Side-chain swaps in an antibody against a nucleotidyltransferase domain

The target is Polymerase beta nucleotidyltransferase domain-containing protein, from Bacillota, whose residues appear without a prefix: MLNIEKIQKEVAPIAQKYGIPRVYLFGSYARGEEKTDSDIDLKVDIQGTKIGLFELSGLRLDLKNRLGVSVDVVTEGGLYENVKNEISKDQVLIYEHKK

The starting antibody Fv has heavy (H:) and light (L:) chains, each numbered sequentially: VH: QVQLVESGGGVVKPGGSLRVSCVVSGFTFTLYRMHWVRQAPGKGLEWVSSINANGGYTNYAESVKGRFTISRDNAKNSLYLQMNSLRAEDTAVYYCARTPYGSFQDDDEIPWGQGTLVTVSS VL: QAVVTQPPSVSGAPGQRVIISCTGSGSNMGAKDYVHWYQQLPGTAPKLLIYGNNQRPSGVPDRFSGSKSGTSASLAITGLQAEDEADYYCQSTNDKDQLVFGGGTKLTVL

This is the structural model for those sequences.
Amino acid sequence: MLNIEKIQKEVAPIAQKYGIPRVYLFGSYARGEEKTDSDIDLKVDIQGTKIGLFELSGLRLDLKNRLGVSVDVVTEGGLYENVKNEISKDQVLIYEHKK
Amino acid sequence: QVQLVESGGGVVKPGGSLRVSCVVSGFTFTLYRMHWVRQAPGKGLEWVSSINANGGYTNYAESVKGRFTISRDNAKNSLYLQMNSLRAEDTAVYYCARTPYGSFQDDDEIPWGQGTLVTVSS
Amino acid sequence: QAVVTQPPSVSGAPGQRVIISCTGSGSNMGAKDYVHWYQQLPGTAPKLLIYGNNQRPSGVPDRFSGSKSGTSASLAITGLQAEDEADYYCQSTNDKDQLVFGGGTKLTVL
């Protein structure tokens, strides 16, 4: 059964594995409006890191394997400003690396 | 055990101000948007305000816009409603609430608190 | 004037089936929006009864059921009991991320 707490629980070890410093949930799962065919929408903050397509693909695939739901991953820097503004309304911080 | 506990209600004169609070336990507060819902004596439920998980996006019913401010302190698991320029029609029990998630979650029951009564009276 | 409409009252005899309707208007309770139902017993806080149109939380008897088609939702109560006498509210959202409640239905058990 998926909810935000389960998504957070499964994201944490995978984000740590790939060295991803911050992960946000947004979209229908963050709003509680998900349907059976909804993707999990994640935004990652990788600014100032060496994280590339390998790590992002690894996050996406590892989460799909654990959760059984398709996962979309976007980066903060890859978004147009109007898209950032819409995401900010529903986004939820679900992982942040602690120093 | 999920708990939402409202406090800070009382009697205030028209034009006055009051702040009500809600302390949350039993779920990860920082993950959820939260709401204030009120119920005037003998009346139905009325949505008042909402705030997203990080506090960066707020929304208000038209009847309270410009007078009420919702806020949260995620470190204290607390939700707040600052009510200014109070009117007689703001008299109600104020509940803090988390709305349930929709489609396929077999979620635990999210109880409402008992509310806190705000009375605006001369 | 609620933008989500419920009948003000319904009644039934013990053992009967009653249905409480909930109908949206405009962008309120659209086809894609979920509907939740709350039971409020006299002198108590509302209690979640149905979520996500038709899901029952733990502890809610299976004689309570919900459904939604388009902009209309229904709460059905079968095997009506005296303890079911309460106010019932549907709740959904609109396209401005605002919660909307129906005006409430008082159920009387005869």

All structures and binding effects here are computed predictions, and none has been measured.

Q: What happens with proline in place of H:Phe104, in CDR-H3?

A: The swap is favored by the calculation and becomes the current lead. Phenylalanine only grazes Met1 and Leu2, whereas proline rests against Met1, though H:Thr28 loses a backbone hydrogen bond to Glu5. The compact, rigid ring may steady the loop beside the target's N-terminus.

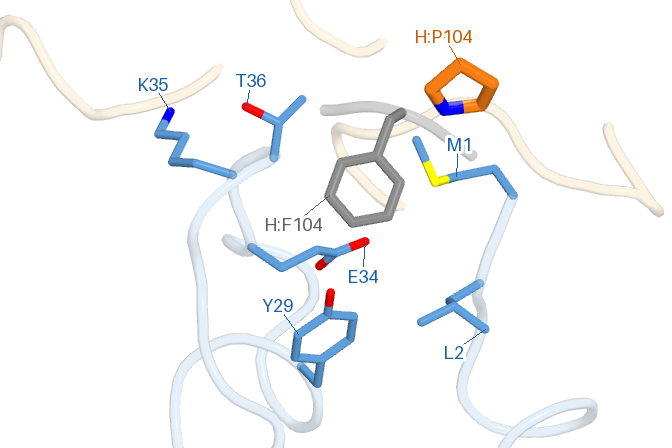
Proline (orange) replaces H:Phe104 (gray), with target residues including Met1 and Leu2 in blue. Here and below, any dashes link polar atoms that lie close in one sampled model; the description keeps to bonds found in a majority of the models.

Q: How about glutamate in place of both H:Tyr101 in CDR-H3 and L:Tyr34 in CDR-L1?

A: This candidate is strongly disfavored. In the lead, H:Tyr101 lies against Ile4 and Gly32, while L:Tyr34 contacts Glu33 and Lys35 and hydrogen-bonds to the Glu34 backbone. The variant cannot be placed reliably, so repulsion from Glu33 and Glu34 is only a possible explanation.

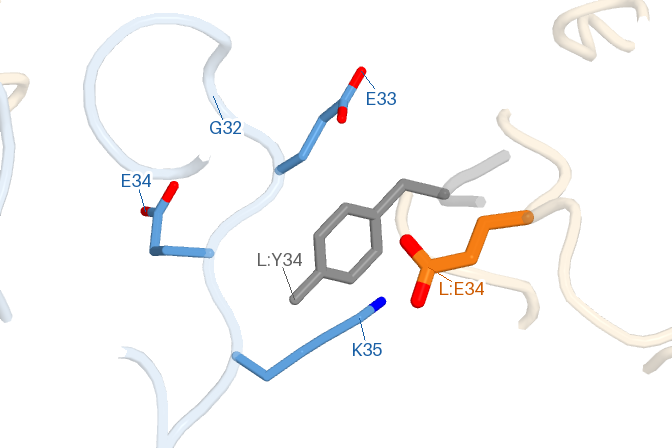
Glutamate replaces L:Tyr34 near Glu33 and Lys35, overlaid on the earlier pose.

Q: And arginine in place of H:Tyr101, again with glutamate in place of L:Tyr34?

A: The calculation disfavors this too, though less severely. Arginine keeps the Ile4 contact and hydrogen-bonds to the Ala30 backbone, but L:Glu34 retains only the contact with Glu33. These two candidates differ only at H:101, so arginine appears better tolerated there than glutamate.

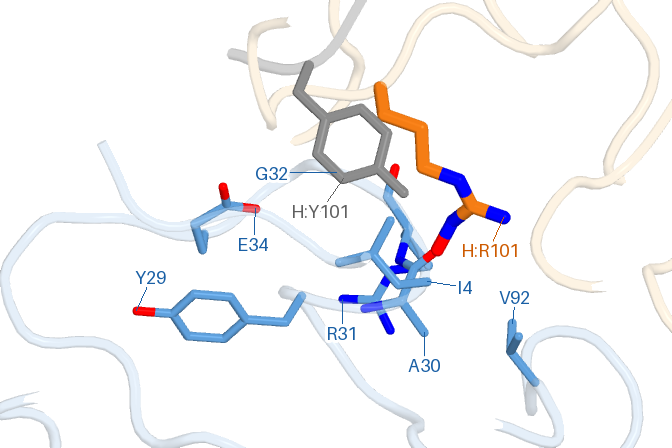
Arginine replaces H:Tyr101 near Ile4, Ala30 and Gly32.

Q: What of glutamate in place of H:Tyr57 in CDR-H2, with tryptophan in place of L:Lys32 in CDR-L1?

A: The pair is heavily disfavored. The tyrosine leans on Lys89, and the backbone of L:Lys32 hydrogen-bonds to Lys35. No dependable arrangement emerges for the variant, so contacts cannot tell us which swap is responsible.

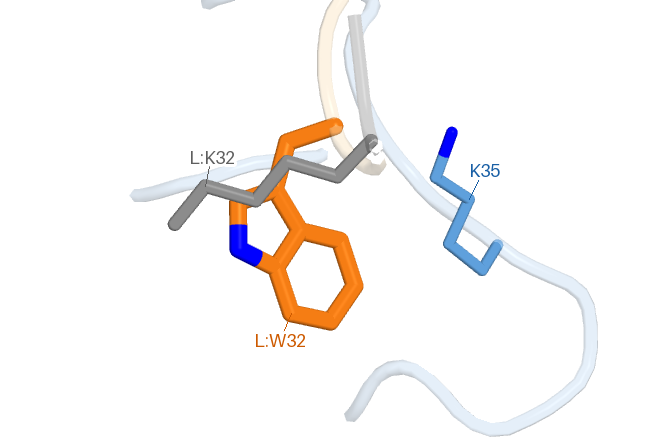
Tryptophan replaces L:Lys32 near Lys35, overlaid on the earlier pose.

Q: Suppose we put histidine in place of H:Ser103, in CDR-H3?

A: It is disfavored by the calculation. Both side chains touch and hydrogen-bond to Glu34. New hydrogen bonds form elsewhere, to Asn3, Ala30 and Lys89, but the light chain loses its bonds to Glu34 and Lys35, and H:Tyr32 leaves Glu5. The larger ring may shift its neighbors.

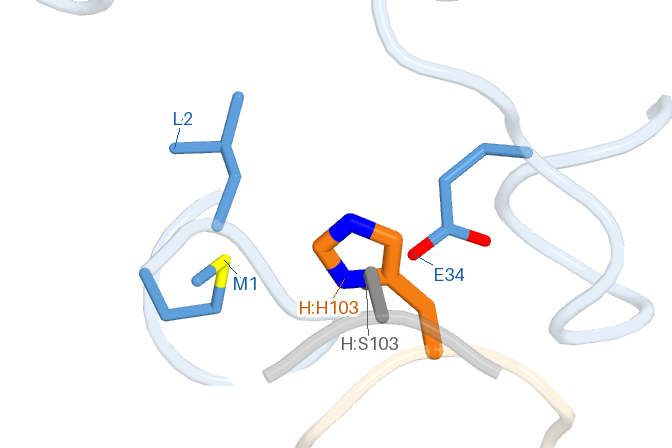
Histidine replaces H:Ser103 near Met1, Leu2 and Glu34.

Q: What follows from histidine in place of H:Tyr101 and leucine in place of neighboring H:Gly102?

A: The calculation favors the pair, and both join the current lead. Histidine preserves the contacts with Ile4 and Gly32. Leucine keeps glycine's backbone-to-backbone hydrogen bond with Gly32 and adds a side chain against Glu33. H:Ser103 gains contact with Asn3, although the light chain gives up bonds to Glu34 and Lys35. Filling space beside Glu33 may help, but neither swap is tested alone.

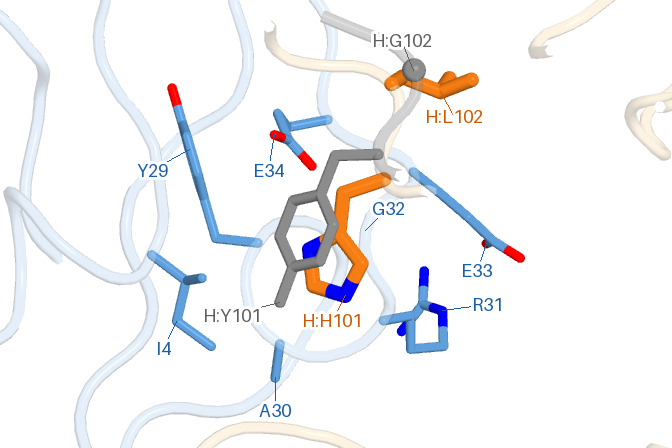
Histidine and leucine replace H:Tyr101 and H:Gly102 near Ile4, Gly32 and Glu33.

Q: How does valine in place of H:Leu102 fare, with methionine in place of H:Gln105 in the same loop?

A: This candidate is favored and becomes the current lead. Valine holds the Gly32 bond and touches Glu34 as well as Glu33. Methionine lies against Glu5, whereas glutamine lies against Asn3. Meanwhile H:Arg33, in CDR-H1, trades a bond to the Lys89 backbone for contact with Arg31 and a salt bridge to Glu33. That charge pairing plausibly contributes, though the credit cannot be divided between the swaps.

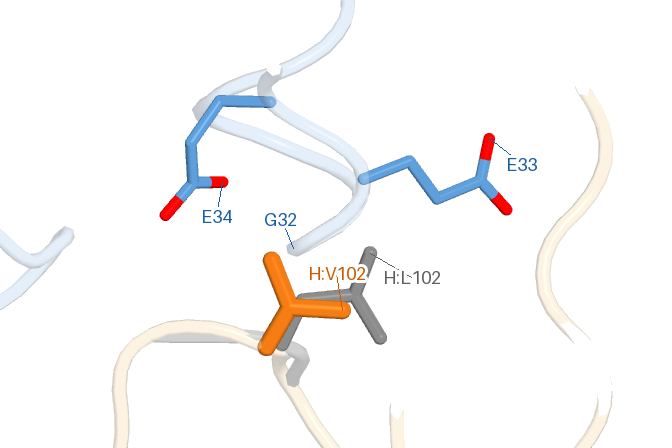
Valine replaces H:Leu102 beside Gly32, Glu33 and Glu34.

Q: What about proline in place of H:Ser103 and glutamine in place of H:Pro104?

A: The calculation strongly disfavors them. Serine hydrogen-bonds to Glu34 and the Leu2 backbone, while H:Pro104 meets Met1 and bonds through its backbone to Asn3. Both replacements make only glancing contact, and the Glu33 salt bridge disappears. Proline cannot donate a hydrogen bond as serine does, which may be part of the cost.

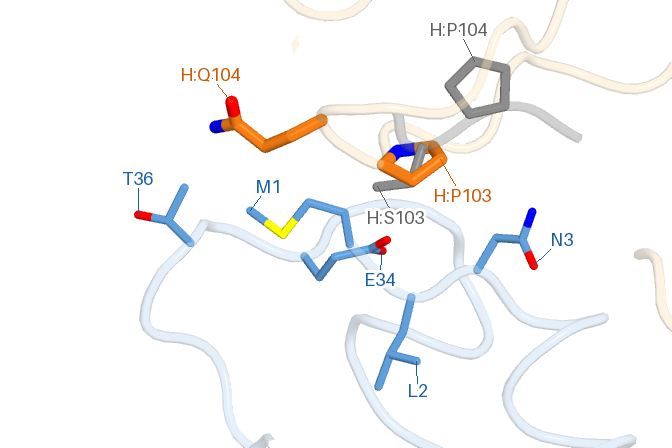
Proline and glutamine replace H:Ser103 and H:Pro104 near Met1, Leu2 and Glu34.

Q: Suppose we try tyrosine in place of H:Arg33 and phenylalanine in place of H:Tyr57?

A: These are disfavored by a wide margin. The new tyrosine still touches Arg31 and bonds to its backbone, but being neutral it cannot form the salt bridge to Glu33. Phenylalanine merely brushes Lys89, against which H:Tyr57 rests. Either loss could matter.

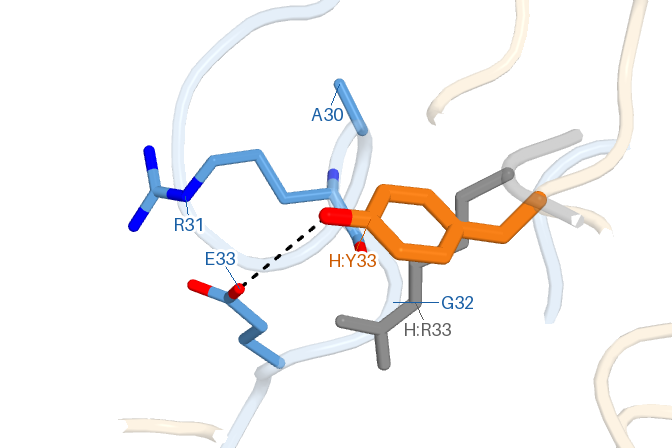
Tyrosine replaces H:Arg33 near Arg31 and Glu33, with the old binder overlaid on the new pose.

Q: What comes of asparagine in place of H:Tyr57 and arginine in place of H:His101?

A: The combination is strongly disfavored. It removes one ring from Lys89 and another from Ile4, Arg31 and Gly32. Flat side chains may suit these surfaces, but the modeled complex is too uncertain to show what the replacements do.

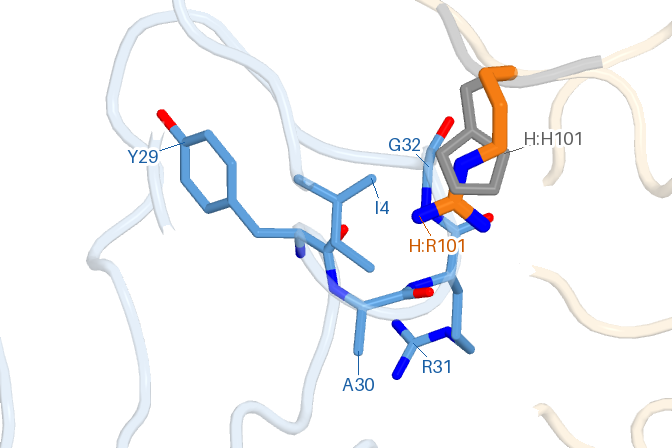
Arginine replaces H:His101 near Ile4 and Arg31, overlaid on the earlier pose.

Q: And glutamine in place of H:Thr30 in CDR-H1, with leucine in place of H:His101?

A: The calculation heavily disfavors this candidate. Threonine scarcely reaches Val92, and glutamine finds no lasting contact. Leucine loses histidine's hold on Ile4 and Arg31 and only skims Gly32, while the Glu33 salt bridge goes. The larger contact loss suggests H:101 as the cause, without proving it.

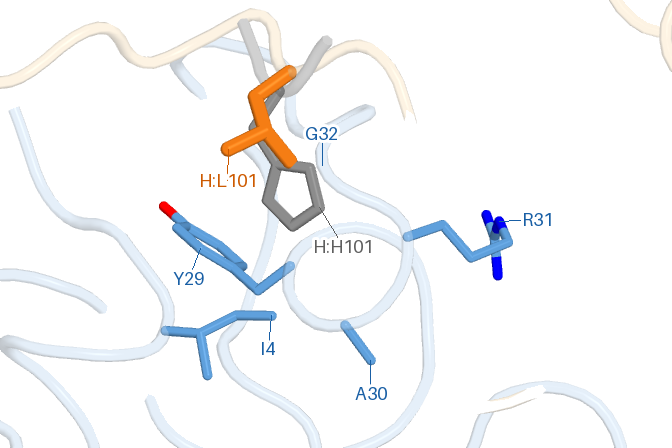
Leucine replaces H:His101 near Ile4, Arg31 and Gly32.

Q: What does isoleucine in place of H:Ser103 do?

A: This single swap is strongly disfavored. Isoleucine touches Met1 and Glu34, but serine's hydrogen bonds to Leu2 and Glu34 vanish, along with the Glu33 salt bridge. Nonpolar bulk seems a poor substitute for a small hydroxyl here.

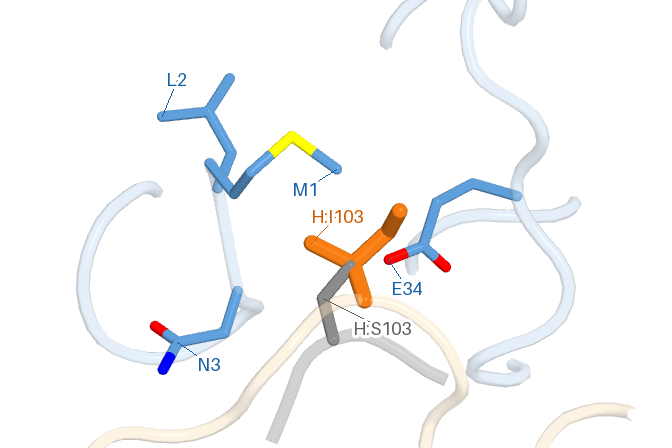
Isoleucine replaces H:Ser103 near Met1, Leu2 and Glu34.

Q: What if we put phenylalanine back in place of H:Pro104?

A: The reversal is strongly disfavored by the calculation. Phenylalanine now lies against Met1, Leu2 and Asn3, yet the backbone bond to Asn3 is lost, as is the contact of H:Ser103 with that residue. Loop shape may matter more here than the amount of surface touched.

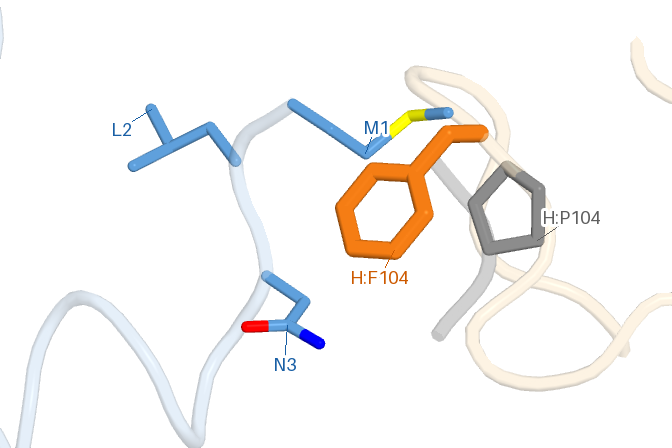
Phenylalanine replaces H:Pro104 beside Met1, Leu2 and Asn3.

Q: How about histidine in place of L:Tyr34?

A: The calculation disfavors it. In the current lead, tyrosine spans Glu33 and Lys35 and bonds to the Glu34 backbone. Histidine reaches only Glu33, and H:Arg33 loses its salt bridge. The shorter side chain probably cannot cover the same stretch.

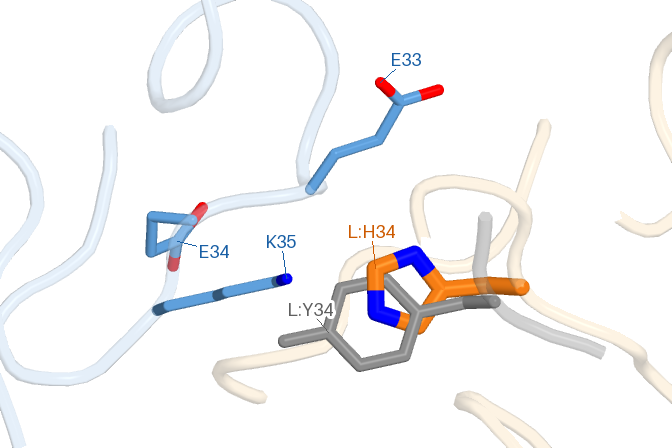
Histidine replaces L:Tyr34 near Glu33, Glu34 and Lys35.

Q: What happens with leucine in place of H:Val102 and tyrosine in place of H:Ser103?

A: Together they are heavily disfavored. Leucine keeps the Gly32 bond but loses valine's contact with Glu34. Tyrosine touches Met1 and Glu34 and bonds through its backbone to Asn3, but serine's hydrogen bonds and the Glu33 salt bridge are gone. Crowding at H:103 would fit the other swaps there.

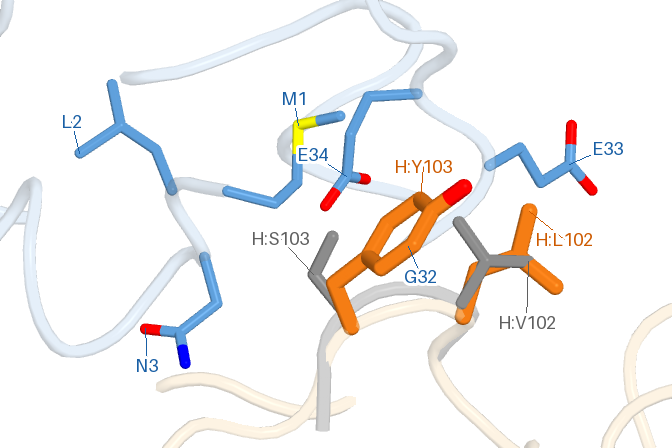
Leucine and tyrosine replace H:Val102 and H:Ser103 near Met1, Gly32 and Glu34.

Q: And methionine in place of H:Leu31 in CDR-H1, with threonine in place of H:Pro104?

A: This pair is disfavored by the calculation. Methionine keeps Gln8 and Val92 but exchanges Glu5 for Ile4. Threonine hardly meets Met1 and lacks the Asn3 bond. H:Ala53 also leaves Val92, and the Glu33 salt bridge breaks. Losing proline's rigidity may contribute, though the swaps are not separated.

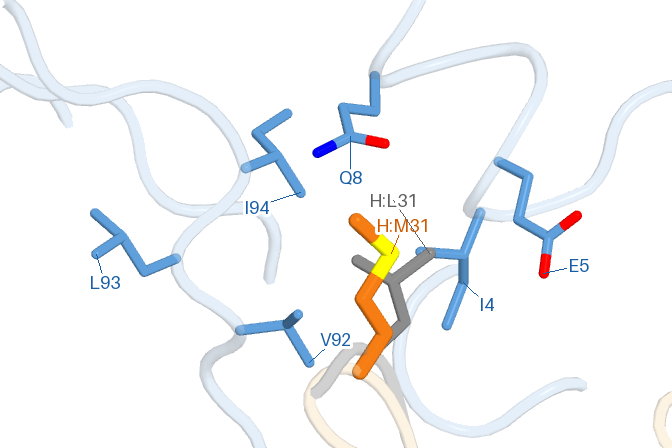
Methionine replaces H:Leu31 near Ile4, Glu5, Gln8 and Val92.

The best design carries H:His101, H:Val102, H:Pro104 and H:Met105, and the calculation strongly favors it over the start: VH: QVQLVESGGGVVKPGGSLRVSCVVSGFTFTLYRMHWVRQAPGKGLEWVSSINANGGYTNYAESVKGRFTISRDNAKNSLYLQMNSLRAEDTAVYYCARTPHVSPMDDDEIPWGQGTLVTVSS VL: QAVVTQPPSVSGAPGQRVIISCTGSGSNMGAKDYVHWYQQLPGTAPKLLIYGNNQRPSGVPDRFSGSKSGTSASLAITGLQAEDEADYYCQSTNDKDQLVFGGGTKLTVL

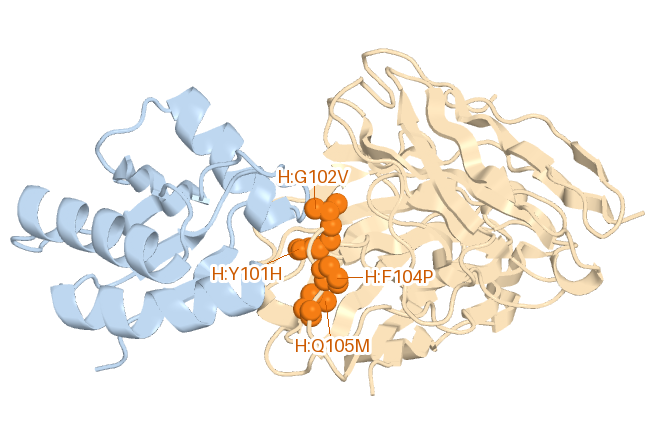
The final complex shows the target in pale blue, the binder in pale orange and the changed side chains as orange spheres.

What does this target want from a binder? The predictions favor a CDR-H3 fitted between the target's N-terminus and the stretch from Arg31 to Glu34. That means a ring such as histidine at H:101, a compact valine at H:102 with its backbone bonded to Gly32, a small hydrogen-bonding serine at H:103, proline at H:104 and methionine at H:105. Single swaps support the serine and proline directly, while the others enter in pairs.

Around that loop, the predictions favor arginine at H:33 to pair with Glu33, tyrosine at L:34 to span Glu33 through Lys35, and, less certainly, tyrosine at H:57 against Lys89 and leucine at H:31 against Glu5, Gln8 and Val92. They argue against enlarging H:103, replacing H:Pro104, shortening L:Tyr34 or adding glutamates beside the target's acidic loop. Many disfavored candidates lose the Glu33 salt bridge without changing H:Arg33, so a swap's predicted effect is best read across the whole interface.